Designing a minibinder against a ParE-like toxin

The target is the ParE-like toxin of a type II ParDE toxin-antitoxin system from Actinomycetes.

Target sequence: MTEWTWEYVPDAEQVVGNMAPEIKHDVERLAQGLADAAAVRHLGDAPVAESGVSRLFNHAEGRLILWYMEHRHLRLVFVVRVQYWPVTDEW

Starting binder sequence: QSRFSLYLLRHLGREGALDFLEDILESSAEDNGMTPEEFAEADNPDAEAYRTFRSFVYSVLEEEEEEQ

All structures and effects described here come from computation, and none is measured by experiment.

1. What happens to binding when the starting binder, our first template, takes Phe4→Gln + Phe20→Tyr + Ala49→Lys + Phe53→Trp? It is predicted to go down. In the template, the three phenylalanines together cover the target's Val9, Val53, Met69 and Phe78, while Ala49 sits against the target's Trp67 and Arg81. The mutant cannot be placed reliably. Added polarity and bulk may suit this largely hydrophobic surface poorly, but no single replacement can be blamed.

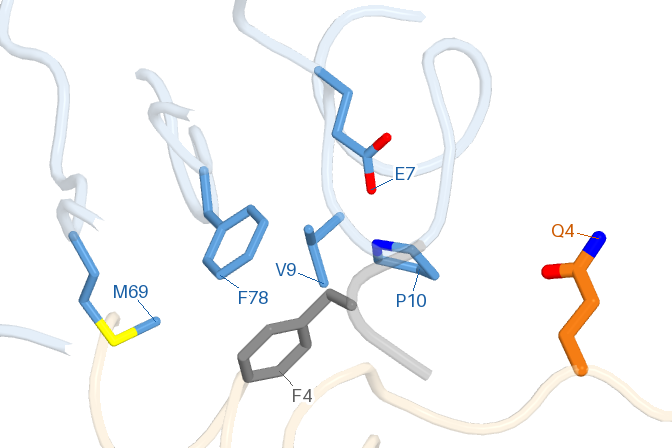
Phe4→Gln near the target's Glu7, Val9 and Phe78, with the old side chain gray, the new one orange and target residues blue. Only one of the repeated predictions is pictured each time, with dashes for its possible hydrogen bonds; the discussion ignores those that don't recur across predictions.

2. What does Phe53→Leu do to the binder's affinity for the target? Predicted affinity increases. This helix 4 position rests on the target's Met69 both before and after, so the contacts alone do not explain the gain. Perhaps a smaller hydrophobic side chain fits more comfortably than a rigid ring. This mutant becomes the template.

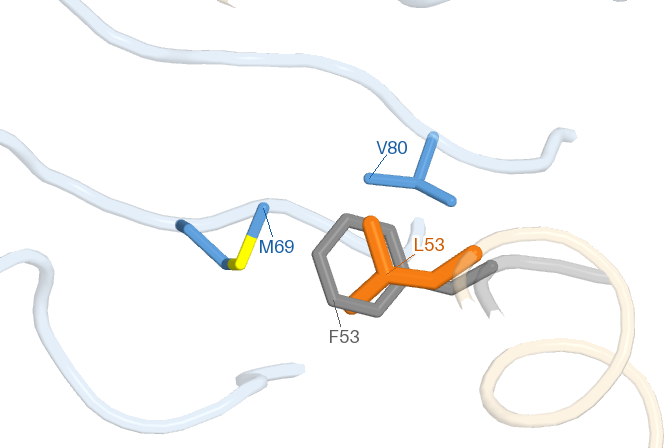
Phe53→Leu beside the target's Met69 and Val80.

3. How is binding affected by Tyr7→Trp + Ala49→Lys + Phe56→Gln? Very negatively, in the prediction. The template's Tyr7 hydrogen-bonds to the backbone of target Ser51 and touches target Val53 and His71, while its Phe56 covers target Val9 and Pro10. No dependable complex emerges for the mutant. Lys49 would bring a positive charge near the target's Arg81, though losing the tyrosine hydroxyl or the phenylalanine ring could matter as much.

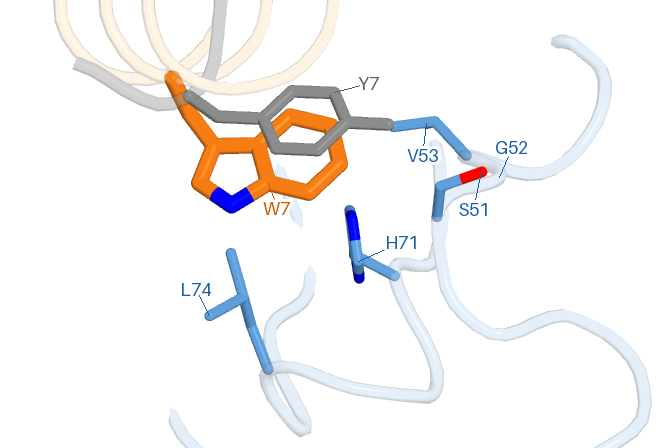
Tyr7→Trp with the target's Ser51, Val53 and His71.

4. What happens to binding in the Phe4→Arg + Phe20→Glu + Tyr50→Phe mutant? It is expected to fall sharply. The binder's Phe4 and Phe20 both lean on the target's Met69 and nearby hydrophobic residues, whereas its Tyr50 only grazes target Leu56. The mutant's position on the target is uncertain, plausibly because two charged groups would have to shed water to occupy a nonpolar patch.

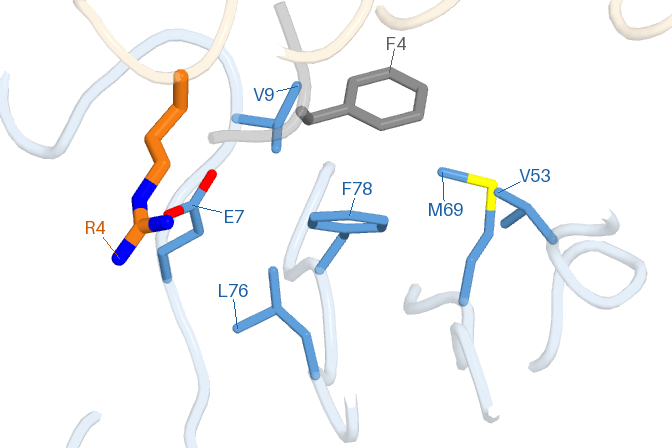
Phe4→Arg among the target's Val9, Met69 and Phe78.

5. How does affinity respond to Arg3→Tyr + Phe4→Thr + Ser27→Glu + Asp46→Ala? Computed affinity decreases greatly. In the template, Arg3 forms a salt bridge with target Glu7 and a hydrogen bond with target Thr5, Asp46 hydrogen-bonds to target Trp67, and Ser27 skims target Arg55. The replacements remove those bonding groups along with the binder's Phe4 ring. With no trustworthy bound structure, their separate costs remain unknown.

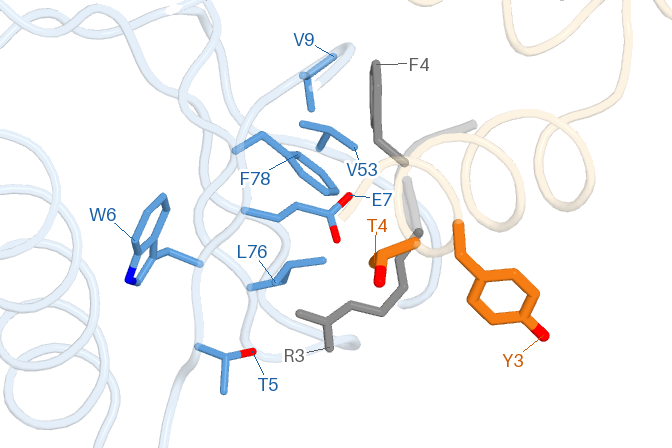
Phe4→Thr + Arg3→Tyr near the target's Thr5, Glu7, Leu76 and Phe78.

6. How is binding affected by Asp46→Thr? Hardly at all, according to the prediction. Threonine keeps the hydrogen bond from helix 4 to the target's Trp67 and also rests against that residue. Elsewhere, the binder's Ile24 and Thr52 reach target Met69 and Pro10, respectively, without a clear benefit. The negative charge at position 46 seems dispensable. The template keeps its aspartate.

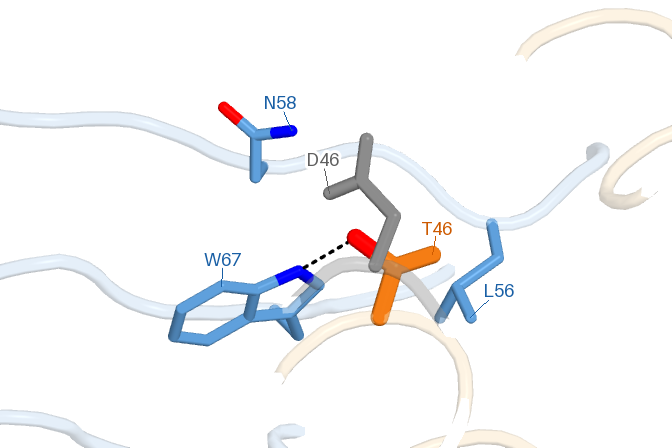
Asp46→Thr beside the target's Leu56, Asn58 and Trp67.

7. What happens to binding in the Phe56→Asp mutant? It is predicted to drop steeply. The template's ring, on helix 4, lies over the target's Val9 and Pro10, and with aspartate there the binder finds no convincing placement. Because this replacement comes alone, we can assign the loss to it. A short, charged side chain is probably a poor cover for these two nonpolar residues.

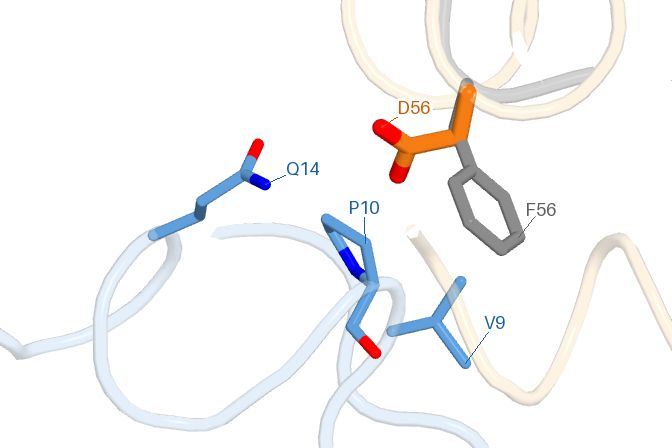
Phe56→Asp with the target's Val9, Pro10 and Gln14.

8. What effect does Ser2→Asn have on affinity? There is no discernible effect on predicted affinity. In the binder's opening loop, serine hydrogen-bonds to the target's Glu7, while asparagine bonds to the backbone of target Pro10 instead. One polar contact appears to substitute for another, and the template is unchanged.

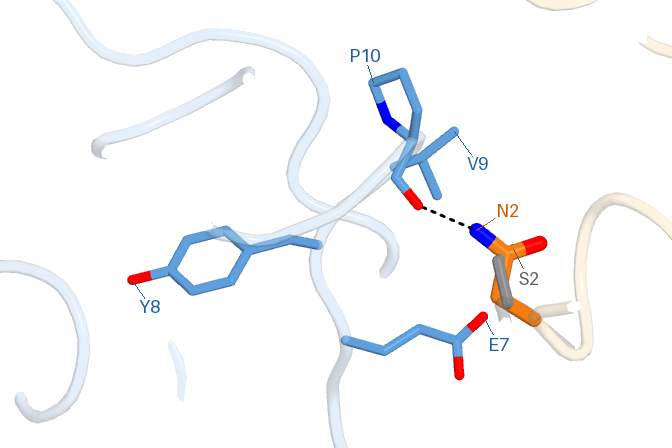
Ser2→Asn alongside the target's Glu7, Tyr8, Val9 and Pro10.

9. How is binding affected by Ser5→Ala + Leu8→His + Ile24→Val + Asp46→Thr? Positively, as modelled. The binder's Leu8 has no lasting contact, but His8 touches target Ser51 and hydrogen-bonds to target His71. Position 24 shifts from target Arg55 to Met69, Thr46 again engages target Trp67, and position 5 still has no steady partner. The binder's Arg3 and Tyr7 lose some packing. Since Thr46 alone changes little, the other replacements probably contribute, though none is isolated. All four enter the template.

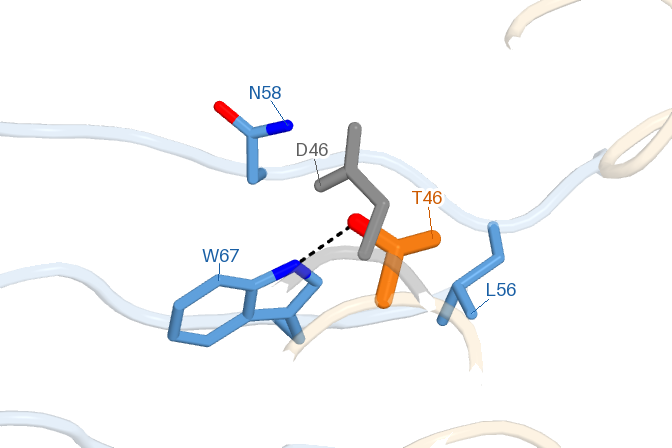
Asp46→Thr shown with the target's Leu56, Asn58 and Trp67.

10. What happens to binding in the Ser27→Leu mutant? It is predicted to rise substantially. On helix 2, serine touches only the target's Arg55, while leucine spans both Ser54 and Arg55. Even polar residues offer carbon atoms to pack against, which may explain why leucine suits this target loop. The binder's Ala5 and Phe20 also gain contact with target Phe78, although its Ser2 loses the bond to target Glu7. Leu27 is carried forward.

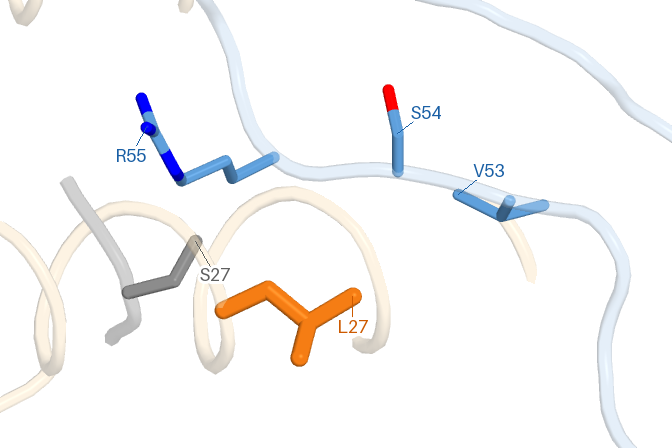
Ser27→Leu next to the target's Val53, Ser54 and Arg55.

11. What does Ser2→Glu + Arg3→Lys + Ser28→Lys + Thr46→Ser do to affinity? Predicted affinity decreases markedly. The template's Ser28 hydrogen-bonds to the backbone of target Leu56, and its Thr46 nestles against target Leu56 and Trp67, while positions 2 and 3 make only glancing contact. The mutant has no reliable bound arrangement. Lys28 might be repelled by the target's Arg55, and Ser46 lacks threonine's methyl group, but both explanations are conjecture.

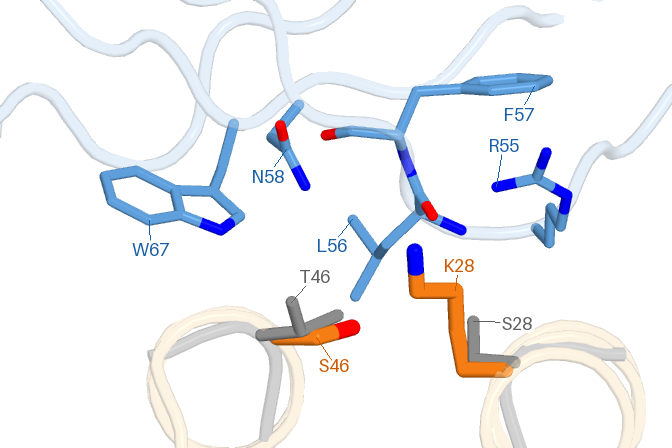
Thr46→Ser + Ser28→Lys near the target's Arg55, Leu56 and Trp67.

12. How is binding affected by Ser2→Tyr + Ser28→Asp + Asp31→Glu + Thr46→Leu? The computed effect is strongly negative. Much survives: Asp28 still bonds to the backbone of target Leu56, Glu31 keeps the salt bridge to target Arg55, and Tyr2 now rests on target Asp11. However, Leu46 cannot hydrogen-bond to target Trp67, and the binder's Ala49 loses touch with target Trp67 and Arg81. A loosened helix 4 is one plausible cause.

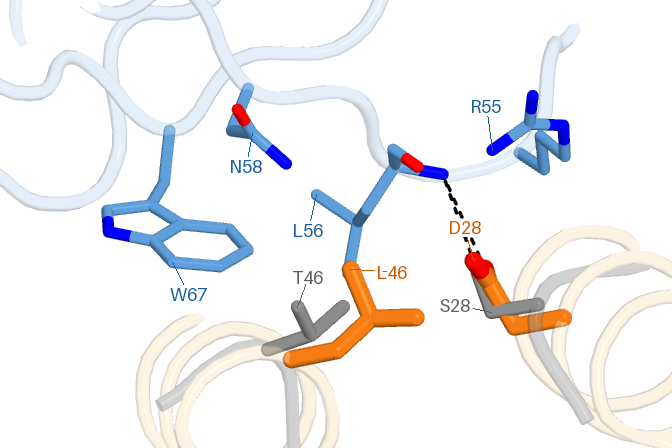
Thr46→Leu + Ser28→Asp with the target's Arg55, Leu56, Asn58 and Trp67.

13. What happens to binding in the Leu53→Arg mutant? It is expected to go down a long way. In the current template, Leu53 lies against the target's Val80, and the arginine version yields no credible complex. A long, charged side chain probably cannot be accommodated on this hydrophobic part of the target's strands, where leucine is also preferred to phenylalanine.

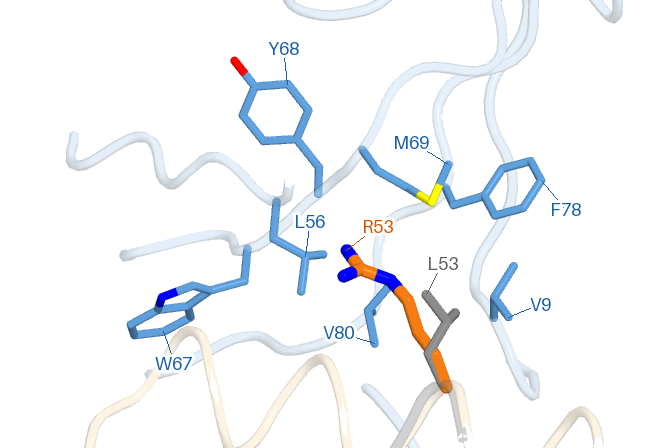
Leu53→Arg among the target's Trp67, Met69, Phe78 and Val80.

14. How does affinity change with Gln1→Ser + Ser2→Ala + Phe20→Met + Leu27→Ala? Modelled affinity decreases greatly. The binder's Phe20 reaches target Val53, Met69, His71 and Phe78, whereas Met20 retains only Val53. Ala27 gives up target Ser54, and the binder's Asp23 comes close to the like-charged target Glu50. Ser1 adds hydrogen bonds to target Glu7 and Pro10, but these apparently cannot offset the thinner packing along helix 2.

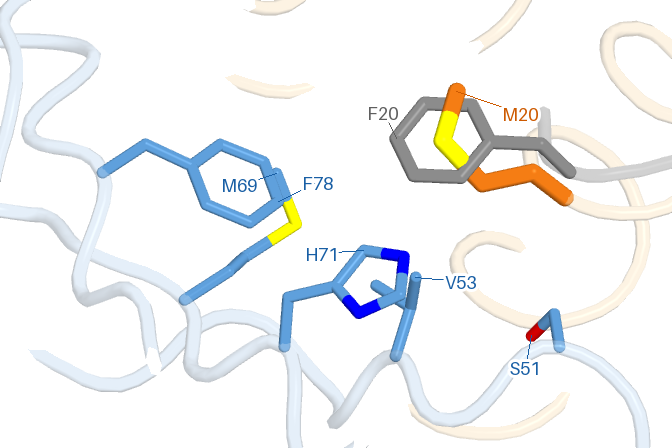
Phe20→Met with the target's Val53, Met69, His71 and Phe78.

15. How is binding affected by Gln1→Ser + Phe4→Ile + Tyr50→Phe? Positively, the prediction says. By now the template's Phe4 offers only a backbone hydrogen bond to target Glu7. Isoleucine keeps that bond and adds packing against target Glu7, Leu74 and Leu76, while binder positions 1 and 50 stay marginal. Elsewhere, the binder's Pro45 gains target Arg81 and its Phe20 loses target His71. Ile4 shows the clearest local change but is not tested alone. All three replacements join the template.

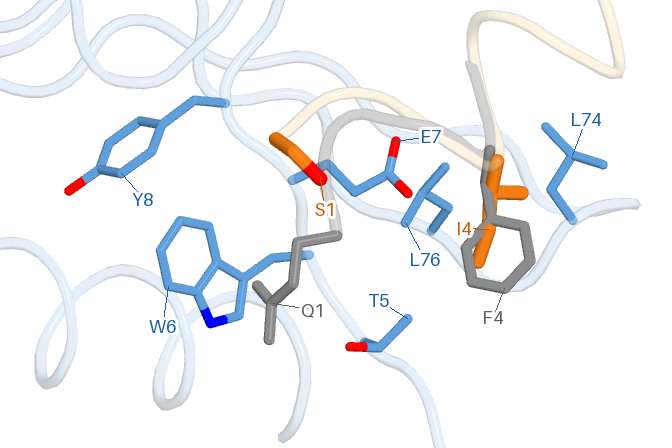
Phe4→Ile + Gln1→Ser near the target's Glu7, Tyr8, Leu74 and Leu76.

16. What happens to binding in the Phe20→Met + Leu27→Glu + Asp31→Ala mutant? It is predicted to weaken severely. Met20 again holds only the target's Val53, leaving target Met69 and Phe78. Glu27 merely brushes target Ser54 and Arg55, despite its complementary charge, and Ala31 cannot form the salt bridge to that arginine. Contacts near the binder's N-terminus also rearrange. All three helix 2 positions lose something, so the cost may be shared.

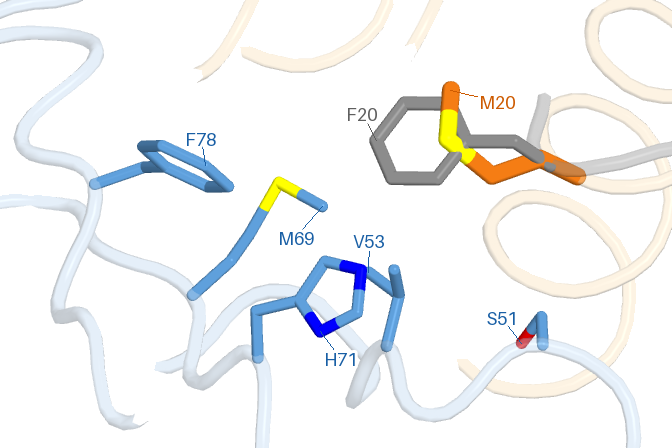
Phe20→Met beside the target's Ser51, Val53, Met69 and Phe78.

17. What is the effect of Pro45→Gln on affinity? Predicted affinity stays about the same. Proline, on helix 4, rests against the target's Trp67 and Arg81. Glutamine keeps the tryptophan contact and hydrogen-bonds to the arginine, but the binder's Glu48 loses its salt bridge to that same residue. Gain and loss seem to cancel, and the template retains proline.

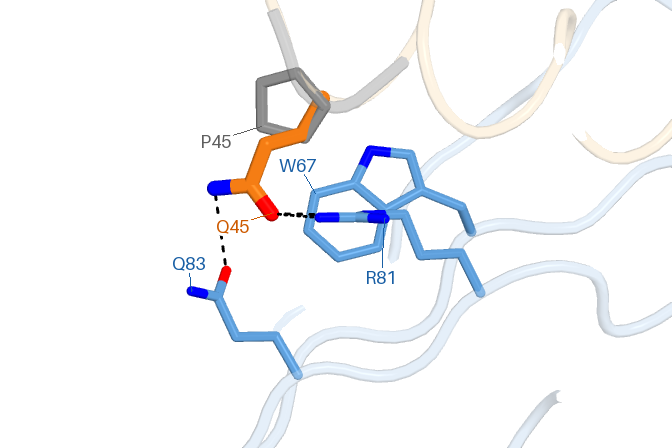
Pro45→Gln with the target's Trp67, Arg81 and Gln83.

The best design overall is mutant 15, which is predicted to bind far better than the starting binder and has a confidently modelled interface. It carries Gln1→Ser + Phe4→Ile + Ser5→Ala + Leu8→His + Ile24→Val + Ser27→Leu + Asp46→Thr + Tyr50→Phe + Phe53→Leu.

Final binder sequence: SSRIALYHLRHLGREGALDFLEDVLELSAEDNGMTPEEFAEADNPTAEAFRTLRSFVYSVLEEEEEEQ

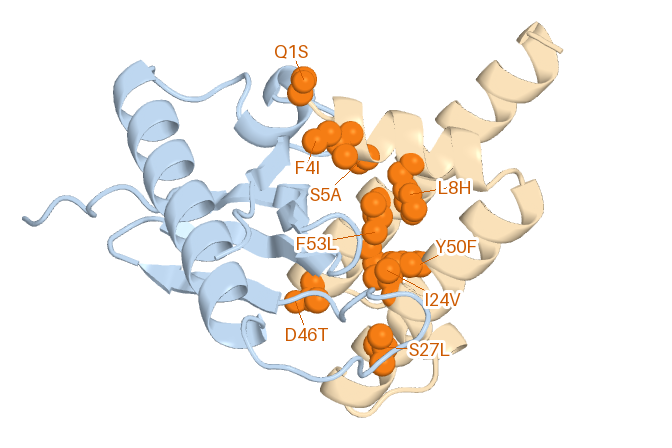
The whole final complex, with the target pale blue, the binder pale orange and side chains that differ from the start as orange spheres.

What, then, does this target want from a binder? The predictions favor hydrophobic cover over its strands and neighboring loops. Single replacements give the firmest evidence: leucine at binder position 27 against target Ser54 and Arg55, leucine at 53 near target Met69 and Val80, and phenylalanine at 56 over target Val9 and Pro10. Combined replacements suggest keeping the binder's Phe20 across target Val53, Met69 and Phe78, a hydrophobic residue such as isoleucine at position 4, and a small alanine at 49.

Around that core, the favored design makes specific polar contacts. The start of helix 1 bonds through its backbone to target Glu7, while the binder's His8 pairs with target His71, its Ser28 with the backbone of target Leu56, and its Asp31 and Glu48 with target Arg55 and Arg81, respectively. At binder position 46, threonine and aspartate serve about equally as partners for target Trp67, and positions 2 and 45 each tolerate a polar substitute. The predictions argue most directly against aspartate at 56 and arginine at 53. More tentatively, they discourage polar or charged residues at 4 and 20, lysine at 49, and any trimming of the packing at 20 and 27.